# Antibody Recognition of a Helical Hpt Domain

The target was an Hpt domain-containing protein from a Bacteroidales bacterium: MNRKFKYVKLSYLKELSEESNDFIAEMINIFIRQVPVYITNMNKYLKDRNYEALNREAHTAKSSAMVFNMEETAEILKEIELTANDNNRNSISALISKAGNELNLACRELTDYLSEITNS

The starting binder was an antibody Fv: VH: QVQLQESGAELMKPGASVKLSCKTSGYDFEKYFIEWLKQRPGHGLEWVGEINELYDFVKYNEKFKGRATFTADTSSNMAYMQLSSLTTEDSAIYYCARLSVEQYFAMDYWGQGTSVTVSS VL: DIVMTQSPSSLSVSAGEKVTLSCKSSQSLYLSFLGINFLAWYQQKPGQAPKLLIYGASNRASGVPDRFTGSGSGTDFTLTISSVQAEDLAVYYCQNTYPIHFTFGAGTKLELK

Computed backbone of the complex, before any changes:
Amino acid sequence: MNRKFKYVKLSYLKELSEESNDFIAEMINIFIRQVPVYITNMNKYLKDRNYEALNREAHTAKSSAMVFNMEETAEILKEIELTANDNNRNSISALISKAGNELNLACRELTDYLSEITNS
Amino acid sequence: QVQLQESGAELMKPGASVKLSCKTSGYDFEKYFIEWLKQRPGHGLEWVGEINELYDFVKYNEKFKGRATFTADTSSNMAYMQLSSLTTEDSAIYYCARLSVEQYFAMDYWGQGTSVTVSS
Amino acid sequence: DIVMTQSPSSLSVSAGEKVTLSCKSSQSLYLSFLGINFLAWYQQKPGQAPKLLIYGASNRASGVPDRFTGSGSGTDFTLTISSVQAEDLAVYYCQNTYPIHFTFGAGTKLELK
């Protein structure tokens, strides 16, 4: 259970769950299903110039990332949420790509961890 | 225009294996989980399991573990379920469905169902 | 497994009547961290696949008429049809939508007198 993560920290969830693997597994299962949709929606909303929806999606993705202590990723998502407009679309697109890559790599780490804690 | 189209009815003998298909269209196949369900008169709906190719993720209901195998082909937007060692209790309608993250993991689109009949 | 218990098992009513269907779960489906009740309702007409009606206990899916209302939280949930129409003849299923724990109730069959 002492896997070294590059993108996530489980300390918050372990403390919250009193080390319950069932709760941690539930939160991981929710997250890995959410992330691909967050990335798809943010890209779609940027393409459509729908900044209200983009801001809501980035906010939700940020909240989810914070559950796993992804502080740097959360700062990227916060910048998308607070600054996206018609004048910075290329910059925002790059931020979505960077956050998306980090979120996907976190999901791969968490999927591997999930199989470790459910193979008892 | 999300659509899931399932393969045709199957008549099988006990002990055989069957492979059911689910062709999807109208959305990004790789981004969503596909759920498999069994519906037998008198037993309602039962979750068989799920697959997502983005993270090489499969999960089986314990009742079907060892007998059910999920595969997918992202290039053709196809998901497959193989069920082995068939018995008459496997006679049912089998559905594939898409998992909706936006609708809090409800199954928002369903295939039309594949009838499998196992008789000696 | 989370057991989903629906009542009644069947119901016969006149067109225009108000109908209330019950769904109870053996464990809370409310995740306070997200503020979500992981509960869905489906309508299944004869010979058809299930159709999503309600998600998150109280949200109508796209295209679902206003006469369908979901309510409840935690372990006790209700589907209300305010004025039953002939096209509402179906079996109604509730479902626990927690990932990997998906379980369904046995269904409530709605018939018109």

The site lay on the target's helices, where I30, I32, P36 and V37 offered nonpolar surface around the charged R33. Antibody residues are numbered sequentially along each chain. All structures and binding effects here were computed, not measured. Each variant was made from the incumbent, the best design up to that point, and compared with it.

## 1. Light-chain I100T

Light-chain I100, in CDR-L3, rested against target N29. According to the model, the swap likely enhanced binding, and the variant became the incumbent. Threonine only grazed target N29 and R33, so a smaller, more polar group may have suited these polar neighbors better.

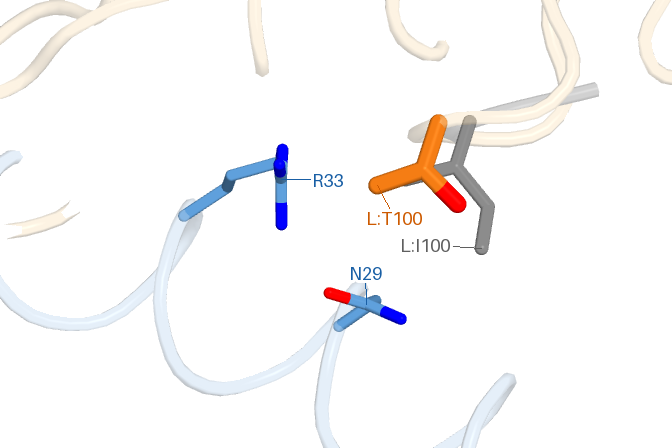
Light-chain I100T near target N29 and R33, with the old side chain gray, the new one orange and target residues blue. In every panel, a dashed line is a polar contact in that particular model; the description keeps to bonds found in a majority of the models.

## 2. Light-chain L34G

Light-chain L34, in CDR-L1, lay against target I30. The variant was predicted to lose much affinity. Glycine made no lasting contact, and heavy-chain K31 left target T40, although light-chain T100 settled against target N29. Losing the nonpolar cover over target I30 probably did the damage.

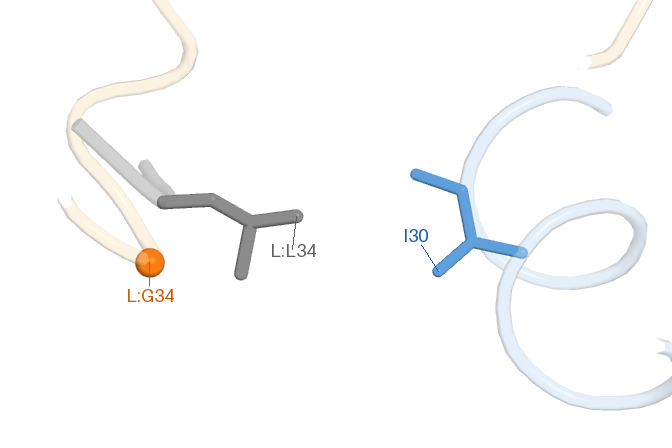
Light-chain L34G beside target I30.

## 3. Heavy-chain F57L

Heavy-chain F57, in CDR-H2, touched target I32 and T111. In the model, the variant bound the target worse. Leucine kept both partners, so the contacts alone did not explain the decline; a broad ring may have covered them more fully.

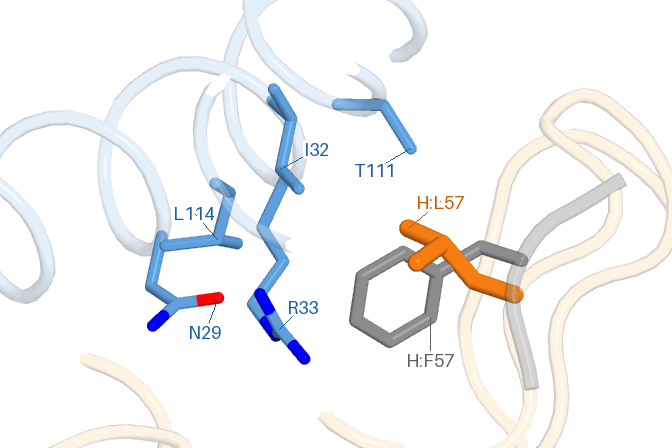
Heavy-chain F57L among target N29, I32, R33, T111 and L114.

## 4. Light-chain L34D

This swap put aspartate in place of the leucine touching target I30. It amounted to a severe downgrade in predicted binding, and no reliable bound structure emerged. Like glycine, aspartate offered little nonpolar surface, and its charge would have been costly to bury against isoleucine.

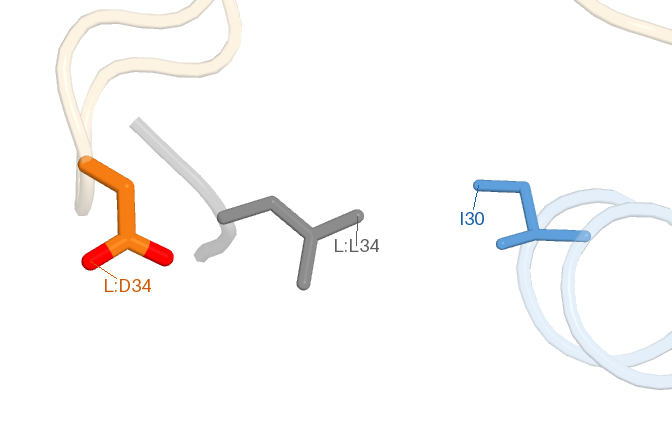
Light-chain L34D overlaid on the incumbent's pose, beside target I30.

## 5. Heavy-chain F33S, Y55K and F57M

Heavy-chain F33 touched target I32 and R33, and heavy-chain F57 touched target I32 and T111. Heavy-chain Y55 met target P36, N104 and C107, hydrogen-bonding to N104. The model indicated that the swaps likely diminished binding sharply, and it could not place the antibody with confidence. Removing three aromatic rings may have stripped away too much packing, but no single swap could be blamed.

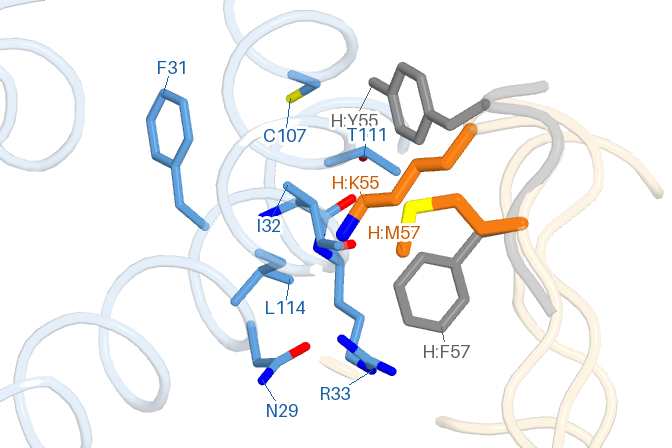
Heavy-chain Y55K and F57M overlaid on the incumbent's pose, near target residues including I32, R33, C107 and T111.

## 6. Heavy-chain K31V

Heavy-chain K31, in CDR-H1, lay against target P36 and T40. The variant was expected to gain affinity and became the incumbent. Valine kept both contacts and added target V37. A compact, uncharged side chain apparently fitted this largely nonpolar patch better than lysine.

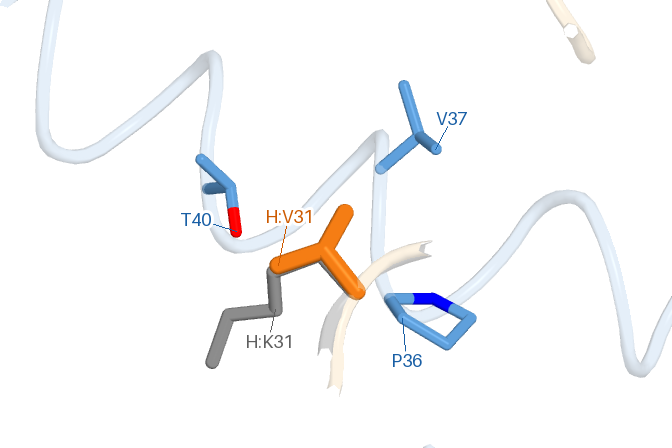
Heavy-chain K31V beside target P36, V37 and T40.

## 7. Heavy-chain F105W

Heavy-chain F105, in CDR-H3, pressed against target I30 and R33. As modelled, the variant bound far worse and had no dependable pose. Tryptophan preserved aromatic character, so its larger ring system may simply have lacked room.

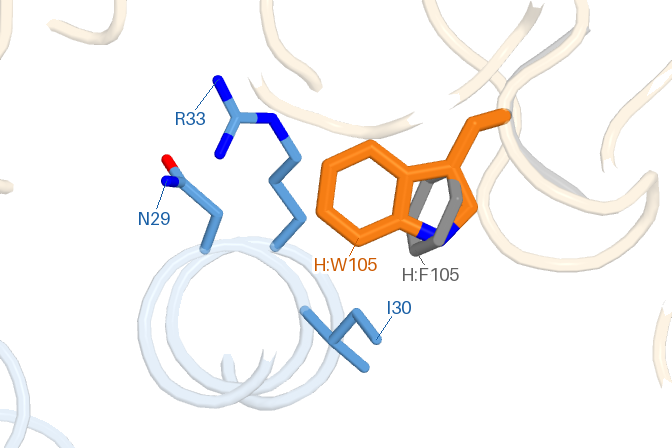
Heavy-chain F105W near target N29, I30 and R33.

## 8. Light-chain F33G

Light-chain F33, in CDR-L1, reached target L16, M27 and V67. The swap was a major downgrade to computed binding. Glycine held no steady contact, and the antibody shifted on the target. The ring had probably anchored the loop in this hydrophobic cluster.

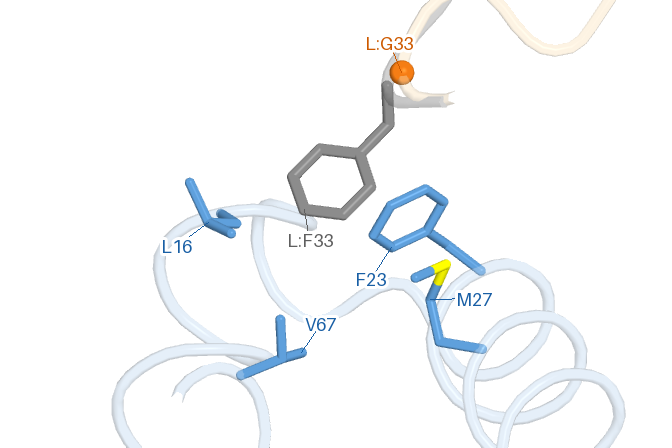
Light-chain F33G near target L16, F23, M27 and V67.

## 9. Heavy-chain Y55M with light-chain F38W and P99D

Heavy-chain Y55 touched target I32, P36, N104 and C107, with a hydrogen bond to N104 and a backbone hydrogen bond to target R108. Light-chain F38 brushed target I30, and light-chain P99 met target R33. By the model's account, the swaps likely weakened binding greatly, leaving no credible pose. Loss of the tyrosine, added bulk or the new charge could each have contributed.

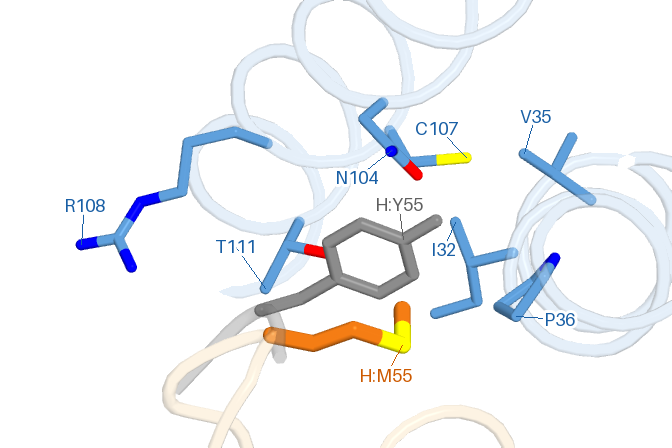
Heavy-chain Y55M overlaid on the incumbent's pose, near target residues including I32, P36, N104, C107 and R108.

## 10. Heavy-chain V31I and I34M with light-chain T100R

Heavy-chain V31 touched target P36, V37 and T40, while heavy-chain I34 had no steady target partner. Light-chain T100 skimmed target N29 and R33. The variant was predicted to lose affinity.

Light-chain R100 formed a salt bridge with target E26, and light-chain P99 gained target N29. However, heavy-chain I31 missed target V37, and heavy-chain M34 made no lasting contact. Heavy-chain Y55 also lost target I32, and heavy-chain V101 lost target R33. The new ion pair apparently did not repay the lost packing.

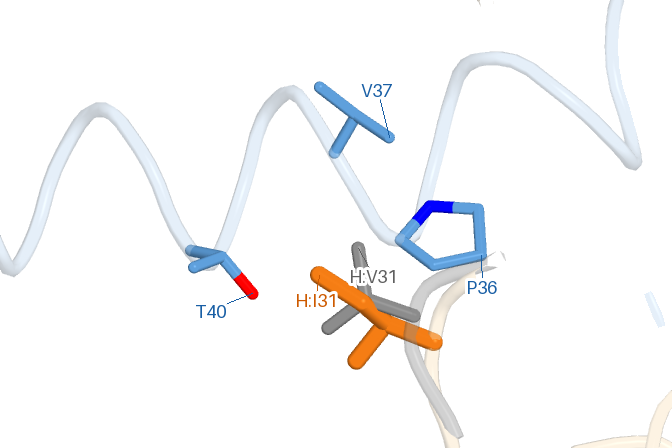
Heavy-chain V31I beside target P36, V37 and T40.

## 11. Heavy-chain V31K with light-chain L31F and T100I

Heavy-chain V31 covered target P36, V37 and T40. Light-chain L31 only brushed target F23, M27 and I30, as light-chain T100 did target N29 and R33. The variant bound much worse in the model.

Light-chain F31 packed against the residues leucine had brushed, and light-chain I100 met target E26 and N29. Heavy-chain K31 kept only target P36, and heavy-chain Y55 lost target I32. Reversing two earlier gains plausibly explained the decline, leaving the phenylalanine's own effect unknown.

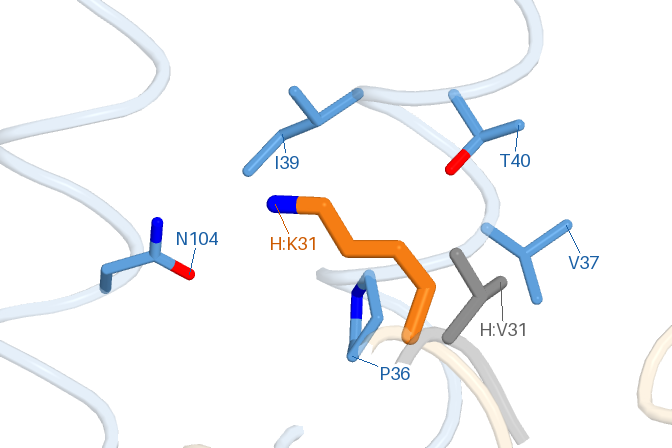
Heavy-chain V31K near target P36, V37, I39, T40 and N104.

## 12. Heavy-chain F33P, N52L and L54I

Heavy-chain F33 touched target I32 and R33, heavy-chain N52 had no steady target contact, and heavy-chain L54 lay on target P36. Together the swaps were an upgrade to predicted binding, and the variant became the incumbent.

Heavy-chain P33 and L52 both met target R33, while heavy-chain I54 kept target P36 and made a backbone hydrogen bond to target R108. Heavy-chain Y55 gained packing against target R108, and heavy-chain F57 reached target L114. Heavy-chain V31 lost target T40, and heavy-chain L99 lost target R33. Repacking around the two arginines may have helped, though the credit belonged to the set.

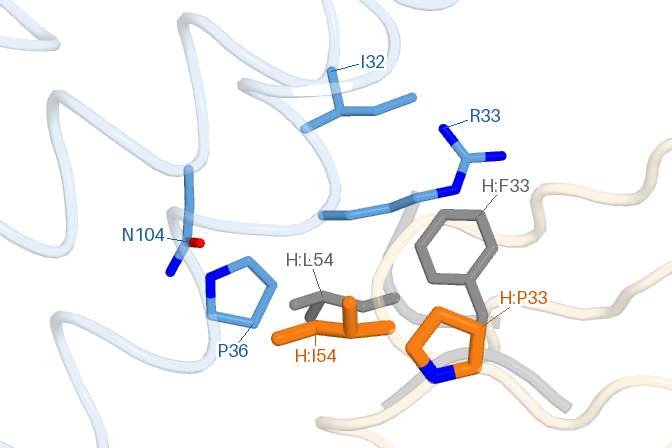
Heavy-chain L54I and F33P near target I32, R33, P36 and N104.

## 13. Heavy-chain E50S

Heavy-chain E50, in CDR-H2, formed a salt bridge with target R33. The model suggested that the swap likely diminished binding steeply. Serine made no steady contact and the pose moved, separating heavy-chain V31, I54 and Y55 from their packing on target V37, P36 and R108, respectively. The charge pair had probably helped to position the antibody.

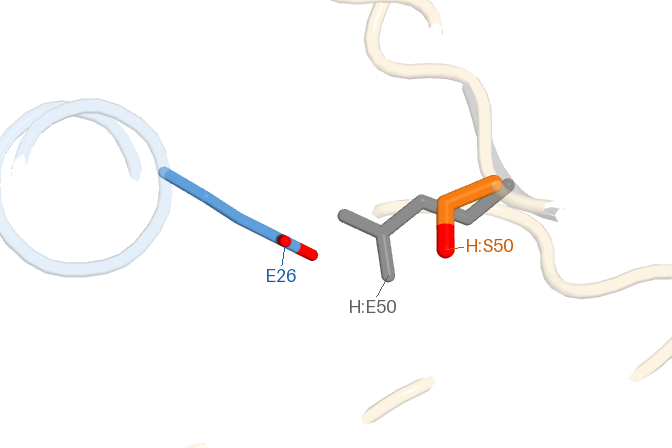
Heavy-chain E50S with target E26, showing the incumbent overlaid on the variant's pose.

## 14. Heavy-chain I34L

Heavy-chain I34, in CDR-H1, had no lasting contact with the target. The variant was expected to keep roughly the same affinity, and the incumbent stayed. Leucine also lacked a target partner, consistent with a conservative swap outside the interface. Elsewhere, heavy-chain E102 gained a hydrogen bond to target N41, while heavy-chain F57 lost target L114.

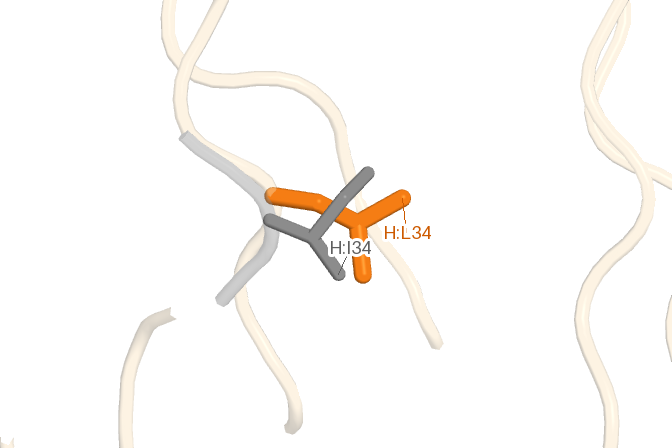
Heavy-chain I34L, with no target residue close enough to be drawn.

## 15. Heavy-chain E50R

This swap replaced the glutamate paired with target R33 by arginine. The variant was computed to bind far worse, with no trustworthy pose. It removed the salt bridge and presumably set two positive charges against each other.

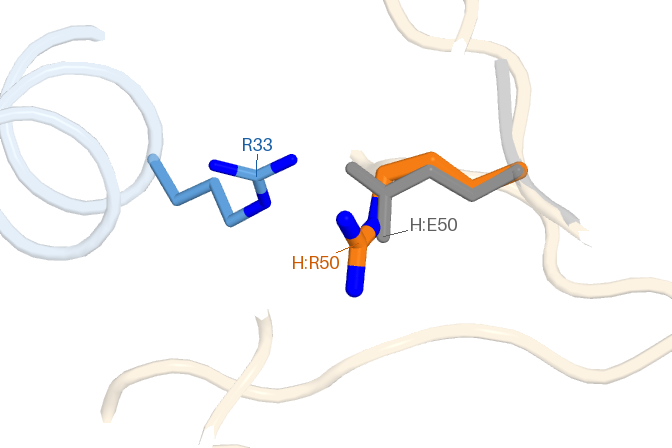
Heavy-chain E50R overlaid on the incumbent's pose, beside target R33.

## 16. Heavy-chain E50W

Here tryptophan replaced the acidic partner of target R33. The swap was a large downgrade to modelled binding, and the antibody's placement was uncertain. Aromatic rings can stack with arginine, but tryptophan, like serine and arginine before it, lacked the negative charge this position seemed to need.

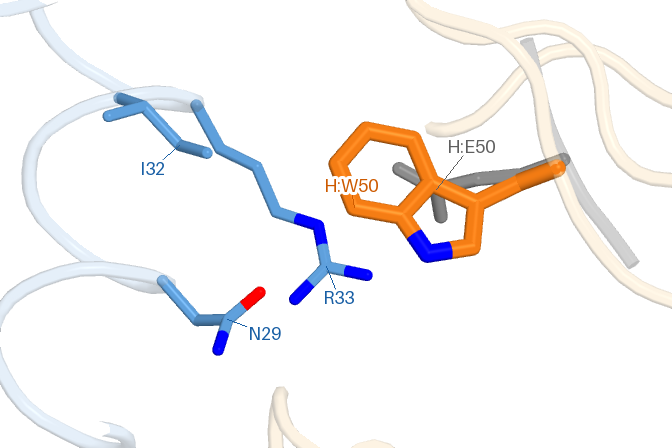
Heavy-chain E50W near target N29, I32 and R33.

## The resulting design

Variant 12 was the best overall, carrying light-chain I100T and heavy-chain K31V, F33P, N52L and L54I. It was predicted to bind far better than the starting antibody, with a confidently modelled interface.

Its sequence was: VH: QVQLQESGAELMKPGASVKLSCKTSGYDFEVYPIEWLKQRPGHGLEWVGEILEIYDFVKYNEKFKGRATFTADTSSNMAYMQLSSLTTEDSAIYYCARLSVEQYFAMDYWGQGTSVTVSS VL: DIVMTQSPSSLSVSAGEKVTLSCKSSQSLYLSFLGINFLAWYQQKPGQAPKLLIYGASNRASGVPDRFTGSGSGTDFTLTISSVQAEDLAVYYCQNTYPTHFTFGAGTKLELK

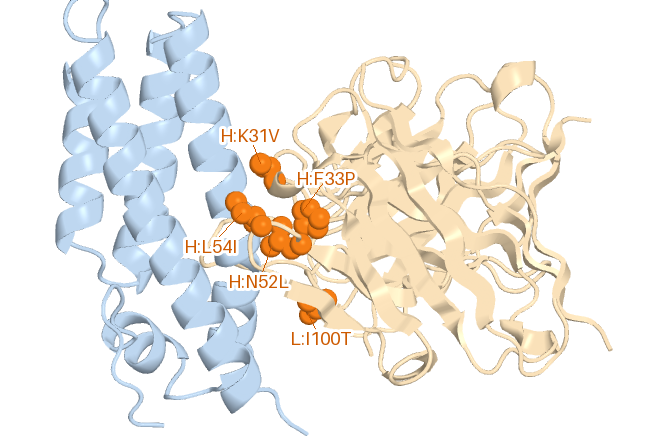
The final complex, with the target pale blue, the binder pale orange and side chains that differ from the start as orange spheres.

## What the target wanted

The predictions favored an acidic partner for target R33 at heavy-chain 50, with nonpolar packing around that arginine from heavy-chain P33, L52, V101 and F105 and light-chain P99. They also favored hydrophobic cover from light-chain F33 over target Y12, L16, M27 and V67, and from light-chain L34 over target I30.

Compact valine at heavy-chain 31 suited target P36 and V37, and phenylalanine outperformed leucine at heavy-chain 57, beside target I32 and T111. Heavy-chain Y55 supplied a ring and a hydrogen bond to target N104, though it was never swapped alone. Target R108 made a backbone hydrogen bond with heavy-chain I54 and a salt bridge with heavy-chain D56. At light-chain 100, small, polar threonine was preferred to isoleucine.

The predictions argued against removing the charge at heavy-chain 50, enlarging heavy-chain F105, reducing either CDR-L1 anchor to glycine, or placing an acid against target I30.